Student: A histidine on one of the target's helices, near an exposed strand, marks this site. The target is a bacterial host attachment protein: MKDSLMMLIIVSNSTTCRLYRYHHNEHPPLVRLQEINHPENKLKISELVSDKSGHYDASPNNQGSYSPPHDPKEVAIDNFTQEIAHILHQAHTHNGYKKCVLIAPPRIAGLLAQHFNKPDQAFVTQTIKKDIVHLPDHELLDFIEAHLKN
The starting minibinder is: PVEITFRLGDDEITIVMELLEEQEDPDEPQEVLVTIKKNGKVIKTVTVLMEIGDKPFIVFIDNIPMNIEAALSDDGKLSLTVRNGDLVLRAN

Structure prediction before any mutation:
Amino acid sequence: MKDSLMMLIIVSNSTTCRLYRYHHNEHPPLVRLQEINHPENKLKISELVSDKSGHYDASPNNQGSYSPPHDPKEVAIDNFTQEIAHILHQAHTHNGYKKCVLIAPPRIAGLLAQHFNKPDQAFVTQTIKKDIVHLPDHELLDFIEAHLKN
Amino acid sequence: PVEITFRLGDDEITIVMELLEEQEDPDEPQEVLVTIKKNGKVIKTVTVLMEIGDKPFIVFIDNIPMNIEAALSDDGKLSLTVRNGDLVLRAN
């Protein structure tokens, strides 16, 4: 049973998500529960999109009107945020957490919020829009304790 | 390490699971590393802190949630069960 002071902390960017349990009376107070890495999400746009632009080969089919109708990197990132939202939902509904703090860059936080149902939206009591997933755990702990509400 | 290989559509998926650094105290949490390969290429890694009890955790493969169960037997053998709906795969 999780007590009312225990919270889930999710820190993410486009390639990495770390889940933590935080409770100020525990030793250690911040425990990393899970880390997910998608190294391929860093692929350059040109590597994800077929090079039909052909701006070097002067092909008529390489018309200047080329634009990717779907950005594969955007799709991969959206898929990752769906995965994170699912994990958050499981923590909320099956693991007994009552509140969650989300820390992610603005775009990732926005995509995640699109995937939350209403109870999960309320479960996330604070969103901090920063890209800090790579902070060492002790620096993250200092950040959390300085920025948490109440 | 324990590994399972299976086909998902046209792709060959390999799930490799291994314990990170064995703990001297069996009551202490154990970290597990799960590596997902698609056609031989690593596309995802997941590190999970396993606490008391063998609780399933979820790993997405091609945007499909897979339930992963890790269990350590009395003789120290690591076993892996992967589930999704009717799909059940086991290795040890």
């Amino acid at each position: 049973m999780k007590d009312s002071l225990m919270m889930l902390i999710i820190v993410s960017n486009s390639t990495t998500c770390r889940l933590y349990r935080y409770h100020h009376n525990e030793h250690p107070p911040l425990v990393r529960l899970q880390e997910i890495n998608h190294p391929e999400n860093k692929l350059k746009i040109s590597e994800l999109v077929s090079d039909k632009s052909g701006h070097y080969d002067a092909s008529p089919n390489n018309q200047g009107s080329y634009s990717p109708p779907h950005d594969p990197k955007e799709v991969a990132i959206d898929n990752f945020t769906q995965e994170i939202a699912h994990i958050l939902h499981q923590a909320h509904t099956h693991n007994g957490y009552k509140k969650c703090v989300l820390i992610a860059p603005p775009r990732i936080a926005g995509l995640l919020a699109q995937h939350f149902n209403k109870p999960d939206q309320a479960f996330v009591t604070q969103t901090i829009k920063k890209d800090i997933v790579h902070l060492p755990d002790h620096e993250l702990l200092d950040f959390i304790e300085a920025h948490l509400k109440n | 390490p324990v590994e399972i290989t299976f086909r998902l559509g046209d792709d060959e998926i390999t799930i490799v699971m291994e314990l990170l650094e064995e703990q001297e105290d069996p009551d202490e949490p154990q970290e597990v590393l799960v590596t997902i390969k698609k056609n031989g290429k690593v596309i995802k890694t997941v590190t999970v802190l396993m606490e008391i009890g063998d609780k399933p955790f979820i790993v997405f493969i091609d945007n499909i949630p897979m339930n992963i169960e890790a269990a350590l037997s009395d003789d120290g053998k690591l076993s892996l069960t992967v589930r999704n709906g009717d799909l059940v795969l086991r290795a040890n």
How do they meet?

Tutor: Every structure and binding effect here is computed rather than measured. The binder's fourth strand pairs with the target's strand from L33 to N37, while its fifth strand faces the helix carrying that histidine, H86. Substitutions always belong to the binder, and the partners they touch belong to the target.

Student: Binder K44 lies against target I36 and H38 and forms a salt bridge with E83; V46 rests on Q34 and I36. Might K44A+V46M be expected to bind more poorly?

Tutor: Yes, far poorer binding is expected, and no reliable bound arrangement emerges. Alanine lacks lysine's reach and charge, and methionine may crowd the paired strands, though either could be responsible.

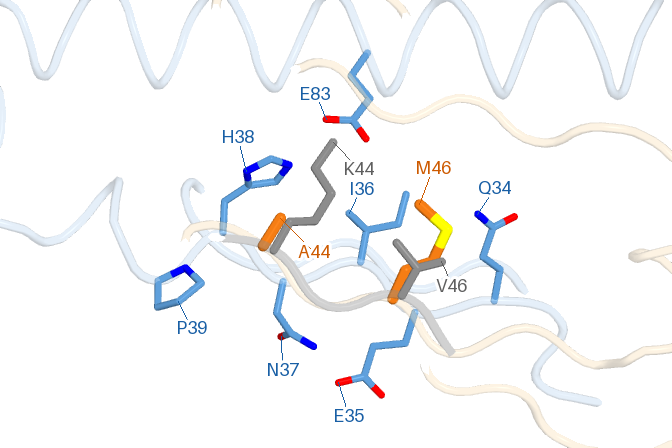
K44A+V46M near target I36, H38 and E83, with old side chains gray, new ones orange and target residues blue. Here and below, any dashes link polar atoms that lie close in one sampled model; the text goes by what most predictions agree on, which may be fewer bonds.

Student: On that same binder strand, K41 pairs with E40, V42 grazes P39 and E40, and L49 contacts L33 through both side chain and backbone. Would K41Y+V42N+L49Y strengthen the grip?

Tutor: No, it weakens the predicted grip. Y49 keeps L33 and adds R32, but Y41 finds no lasting partner and N42 only brushes P39. Binder E51 also loses its salt bridge to target R21, and I58 leaves H86. The lost charge pairs may outweigh the added contact.

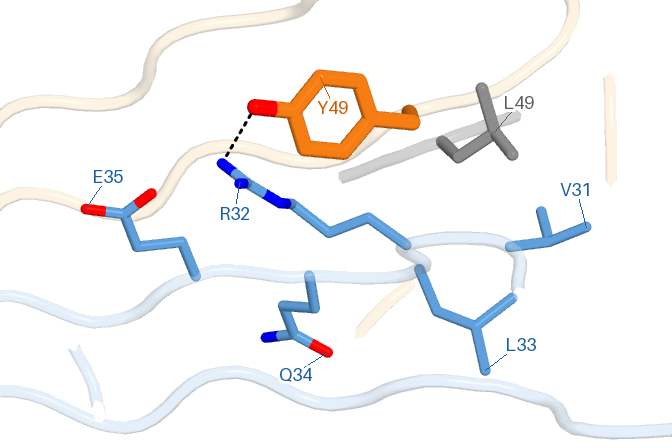
L49Y beside target R32 and L33.

Student: T45 makes a backbone hydrogen bond to N37, and I58, on the fifth strand, leans on H86 and Q90. Is binding lost with T45V+I58S?

Tutor: No, it's predicted to be preserved. V45 keeps the bond and meets P39, while S58 only skims the target. Binder F60 gains contact with Q82, and P65 with H86, perhaps offsetting the smaller side chain. With no clear gain, the start remains the best design so far.

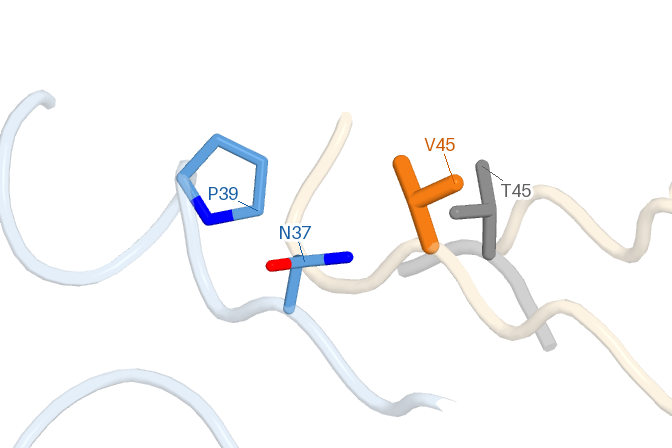
T45V beside target N37 and P39.

Student: V42 is close to P39 and E40, and F60 sits against the helix at E83 and H86. Might V42K+F60H bind more poorly?

Tutor: Yes, it should bind much more poorly. H60 touches the same residues and K42 grazes P39, but the K41 and E51 salt bridges disappear. A smaller, more polar ring may cover the helix less well, or the new lysine may disturb its neighbour K41.

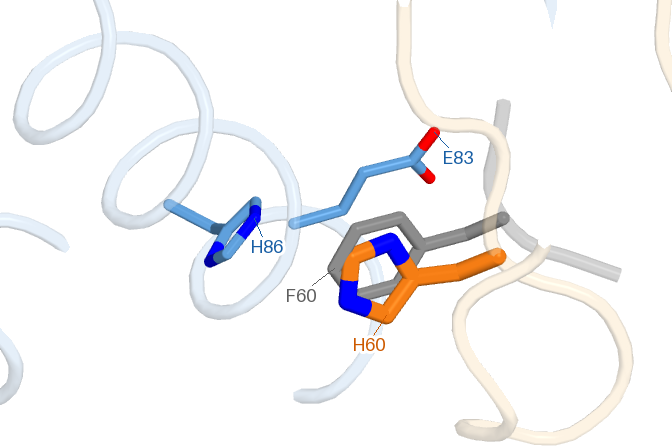
F60H against target E83 and H86.

Student: T47 and L49 hold the backbones of E35 and L33, and L49's side chain also meets L33. Would T47V+L49F tighten the hold?

Tutor: No, the modelled hold is much weaker. Both positions keep their contacts, and only the E51 bridge to R21 goes, so the contacts don't explain so large a drop.

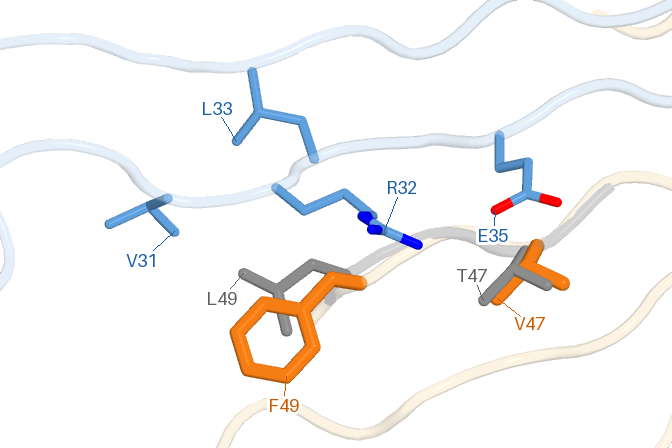
T47V+L49F near target L33 and E35.

Student: K44 reaches I36, H38 and E83, L49 meets L33, and E51, in a loop, pairs with R21. Is binding lost with K44E+L49I+E51M?

Tutor: Yes, predicted binding declines steeply, leaving no dependable placement on the target. Glutamate at 44 would face the like-charged E83, a plausible repulsion, and methionine cannot form a salt bridge with R21. The part played by isoleucine is unclear.

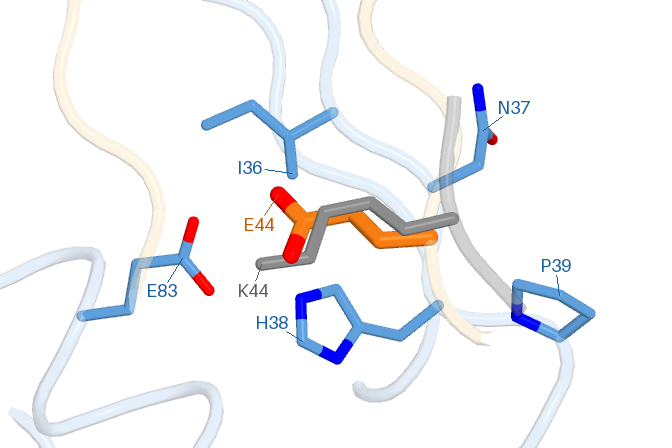
K44E near target I36, H38 and E83.

Student: F60 covers E83 and H86, and the loop residue N63 touches N79. Might F60R+N63L bind the target more poorly?

Tutor: Yes, much poorer binding is expected. Neither new residue keeps a stable contact, K44 leaves I36, and the E51 bridge breaks. Arginine could in principle pair with E83, but this surface seems to prefer a flat, nonpolar ring. Leucine also gives up asparagine's side-chain hydrogen bonding.

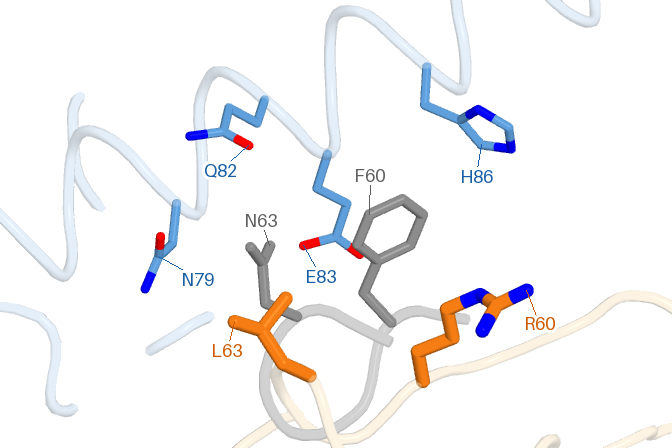
F60R+N63L near target N79, E83 and H86.

Student: Take L49, on L33, together with E51, paired with R21. Would L49M+E51P strengthen the grip?

Tutor: No, the computed grip weakens. M49 keeps both kinds of contact with L33, but P51 has no regular partner. Proline removes the charge and constrains the loop, either of which could matter, as could methionine's greater flexibility.

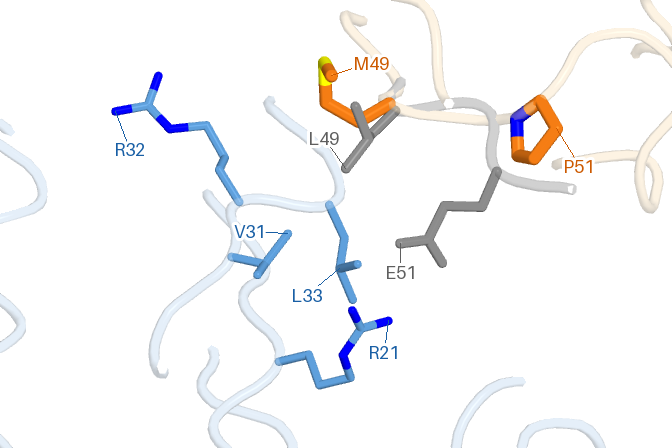
L49M+E51P near target R21 and L33.

Student: L49 lies on the target's strand at L33, and F60 on its helix at E83 and H86. Is binding lost with L49F+F60R?

Tutor: Yes, it falls sharply in the prediction, and the complex has no trustworthy arrangement. Each substitution has already appeared in a much poorer design, and together they may unsettle both sides of the interface.

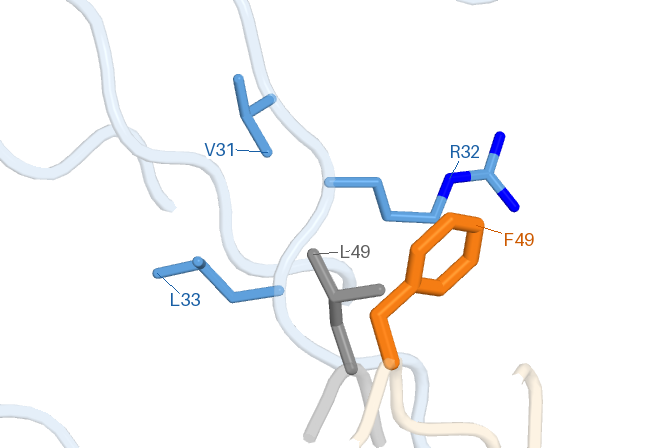
L49F near target V31, R32 and L33.

Student: Starting again from L49 on L33 and E51 on R21, might L49D+E51Q bind more poorly?

Tutor: Yes, it should be far poorer. D49 hardly reaches L33 and loses the backbone bond, while Q51 has no stable contact. A short, charged side chain is probably a poor neighbour for the target's leucine, and this end of the strand pairing appears to fray.

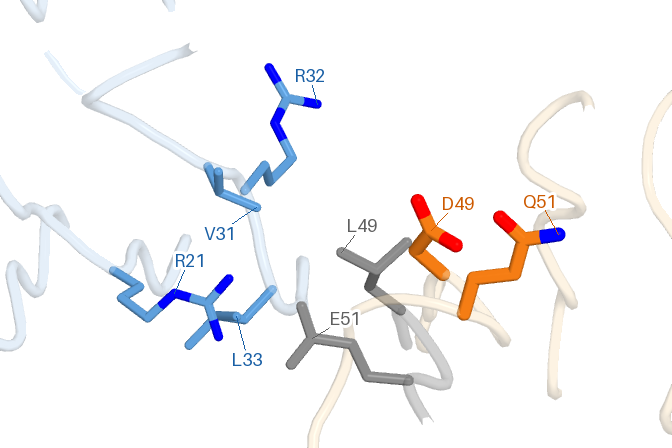
L49D+E51Q near target R21 and L33.

Student: T47 bonds to E35's backbone, V48 rests on Q34, and I58 meets H86 and Q90. Would T47L+V48K+I58T improve the grip?

Tutor: No, the predicted grip is greatly weakened, and the binder shifts. L47 keeps its bond, K48 only brushes L33 and Q34, and T58 retains just H86. Binder K41 and I43 both leave E40. Since a design with serine at 58 holds up, the strand substitutions are the likelier cause, perhaps because leucine and lysine favor strands less than threonine and valine do.

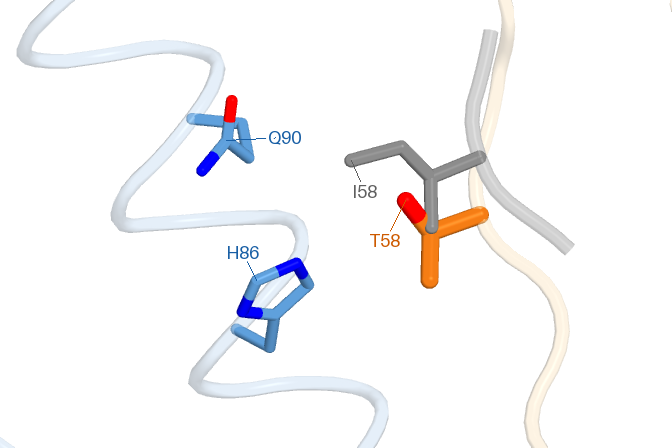
I58T beside target H86 and Q90.

Student: T45 bonds to N37, L49 holds L33, and F60 lies on E83 and H86. Is binding lost with T45Y+L49W+F60K?

Tutor: Yes, a severe decline is predicted, with no convincing bound position. Two bulky rings may crowd the pairing strand while lysine removes the ring facing the helix, but their effects cannot be separated.

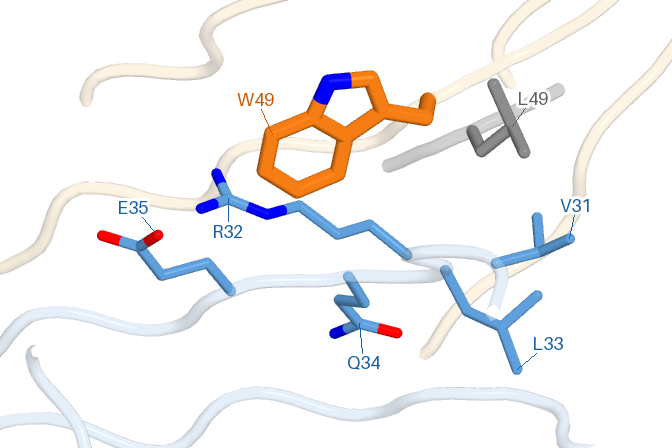
L49W near target R32, L33 and Q34.

Student: Along the pairing strand, T45 meets N37, V48 meets Q34, and L49 meets L33. Might T45G+V48L+L49Y bind more poorly?

Tutor: Yes, far poorer binding is expected. G45 and L48 keep their partners. Y49 hydrogen-bonds to R32 and touches L33 and Q34, while binder K55 and P65 gain contacts with L33 and H86. However, position 49 loses its backbone bond, and K41 and I43 leave E40. Flexible glycine may loosen the strand, and the new contacts apparently cannot compensate.

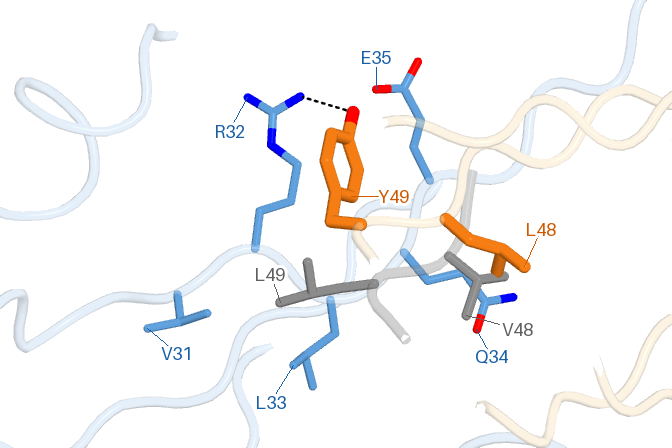
V48L+L49Y near target R32, L33 and Q34.

Student: Binder Q23, in a loop, and E31, on the third strand, have no lasting contact with the target. Would Q23F+E31N strengthen the grip?

Tutor: Yes, it strengthens predicted binding, making this the best design so far, and both substitutions carry forward. Neither new residue engages the target, and the E51 bridge to R21 is lost, so that bridge is dispensable here. The contacts don't explain the gain; an effect on the binder's own fold is possible.

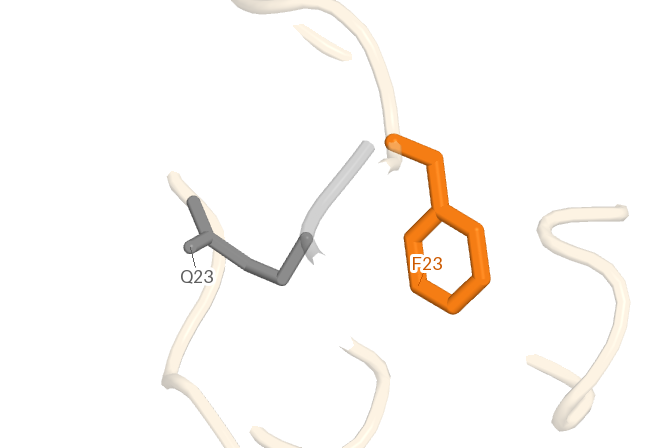
Q23F, with no target residue close enough to be drawn.

Student: In this design, I58 touches H86, while I68 on the sixth strand and D74 in a loop have no target partner. Is binding lost with I58W+I68M+D74E?

Tutor: No, a gain is predicted, and all three carry forward into the best design so far. W58 spans H86 and Q90, F60's backbone gains a hydrogen bond to E83, and N63 gains one to Q82. Tryptophan's broad ring may seat the binder better against the helix. M68 and E74 make no stable target contact, but could still contribute.

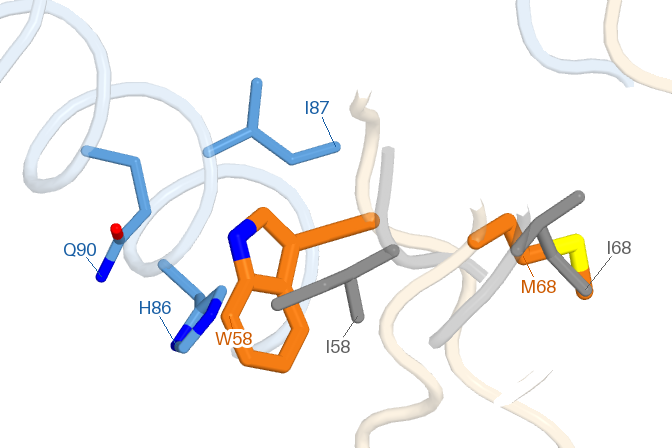
I58W+I68M, with target H86, I87 and Q90.

Student: Here K41 pairs with E40, K44 contacts I36, H38 and E83, and V46 rests on Q34 and I36. Might K41R+K44R+V46A bind more poorly?

Tutor: Yes, it should bind far more poorly. R44 keeps the E83 bridge and hydrogen-bonds to H38, but leaves I36. R41 loses E40, and A46 loses Q34. Although I43 picks up E40, the new bonds from F60 and N63 vanish. Keeping the charges is apparently insufficient when the fit around Q34 and I36 changes.

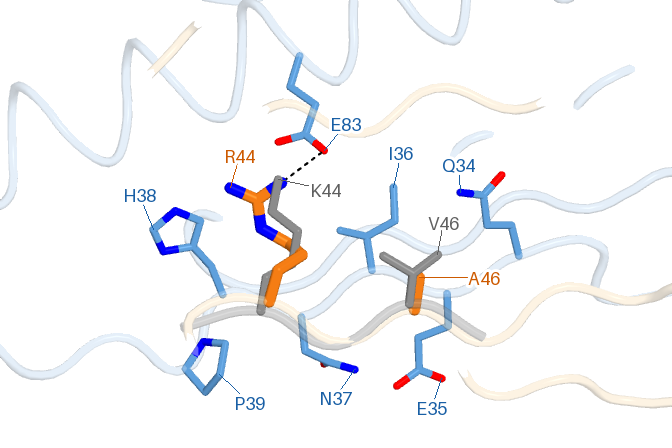
K44R+V46A near target I36, H38 and E83.

Student: In the best design so far, I43's backbone bonds to H38, V46 lies on Q34 and I36, and L49 holds L33. Would I43Q+V46A+L49F strengthen the grip?

Tutor: No, the modelled grip weakens greatly. F49 keeps L33 and adds V31, but Q43 loses the H38 bond, A46 merely grazes E35 and I36, and K44 leaves I36. Thinner packing along the middle of the strand is a plausible cause.

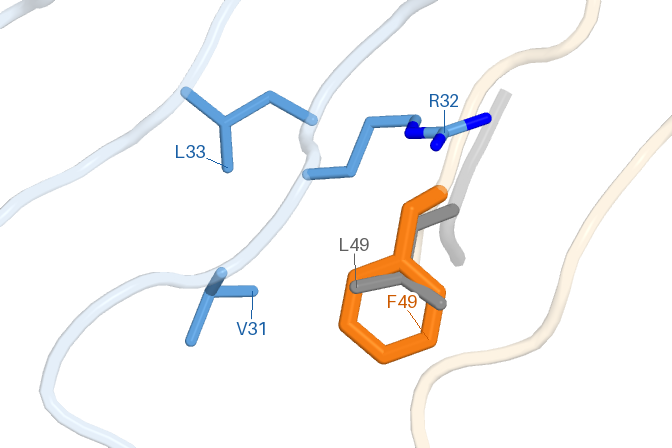
L49F beside target V31 and L33.

Student: Which design is best overall?

Tutor: The one carrying Q23F+E31N+I58W+I68M+D74E, which has a confidently modelled interface and is predicted to bind better than the start: PVEITFRLGDDEITIVMELLEEFEDPDEPQNVLVTIKKNGKVIKTVTVLMEIGDKPFWVFIDNIPMNMEAALSEDGKLSLTVRNGDLVLRAN

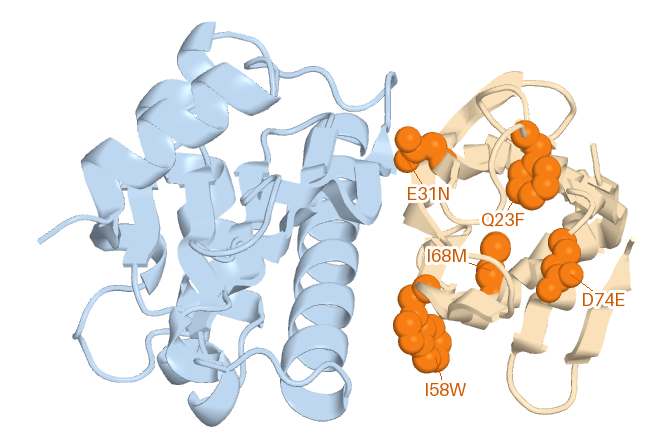
The whole final complex, with the target pale blue, the binder pale orange and side chains that differ from the start as orange spheres.

Student: So what does this target want from a binder?

Tutor: The predictions favor an intact pairing strand, with binder positions 43, 45, 47 and 49 hydrogen-bonded through their backbones to target H38, N37, E35 and L33. Along it they favor lysines at 41 and 44 for E40 and E83, compact valines at 46 and 48 against the stretch from Q34 to I36, and leucine at 49 against L33.

Facing the helix, they favor phenylalanine at 60 over E83 and H86, and asparagine at 63 for N79 and Q82. Tryptophan at 58 suits H86 and Q90, though a design with serine there matches the start.

They argue against removing or reversing the charge at 44, shrinking 46, putting aromatic or acidic residues at 49, and putting polar or charged ones at 60. Every design combines substitutions, so each of these preferences remains an inference.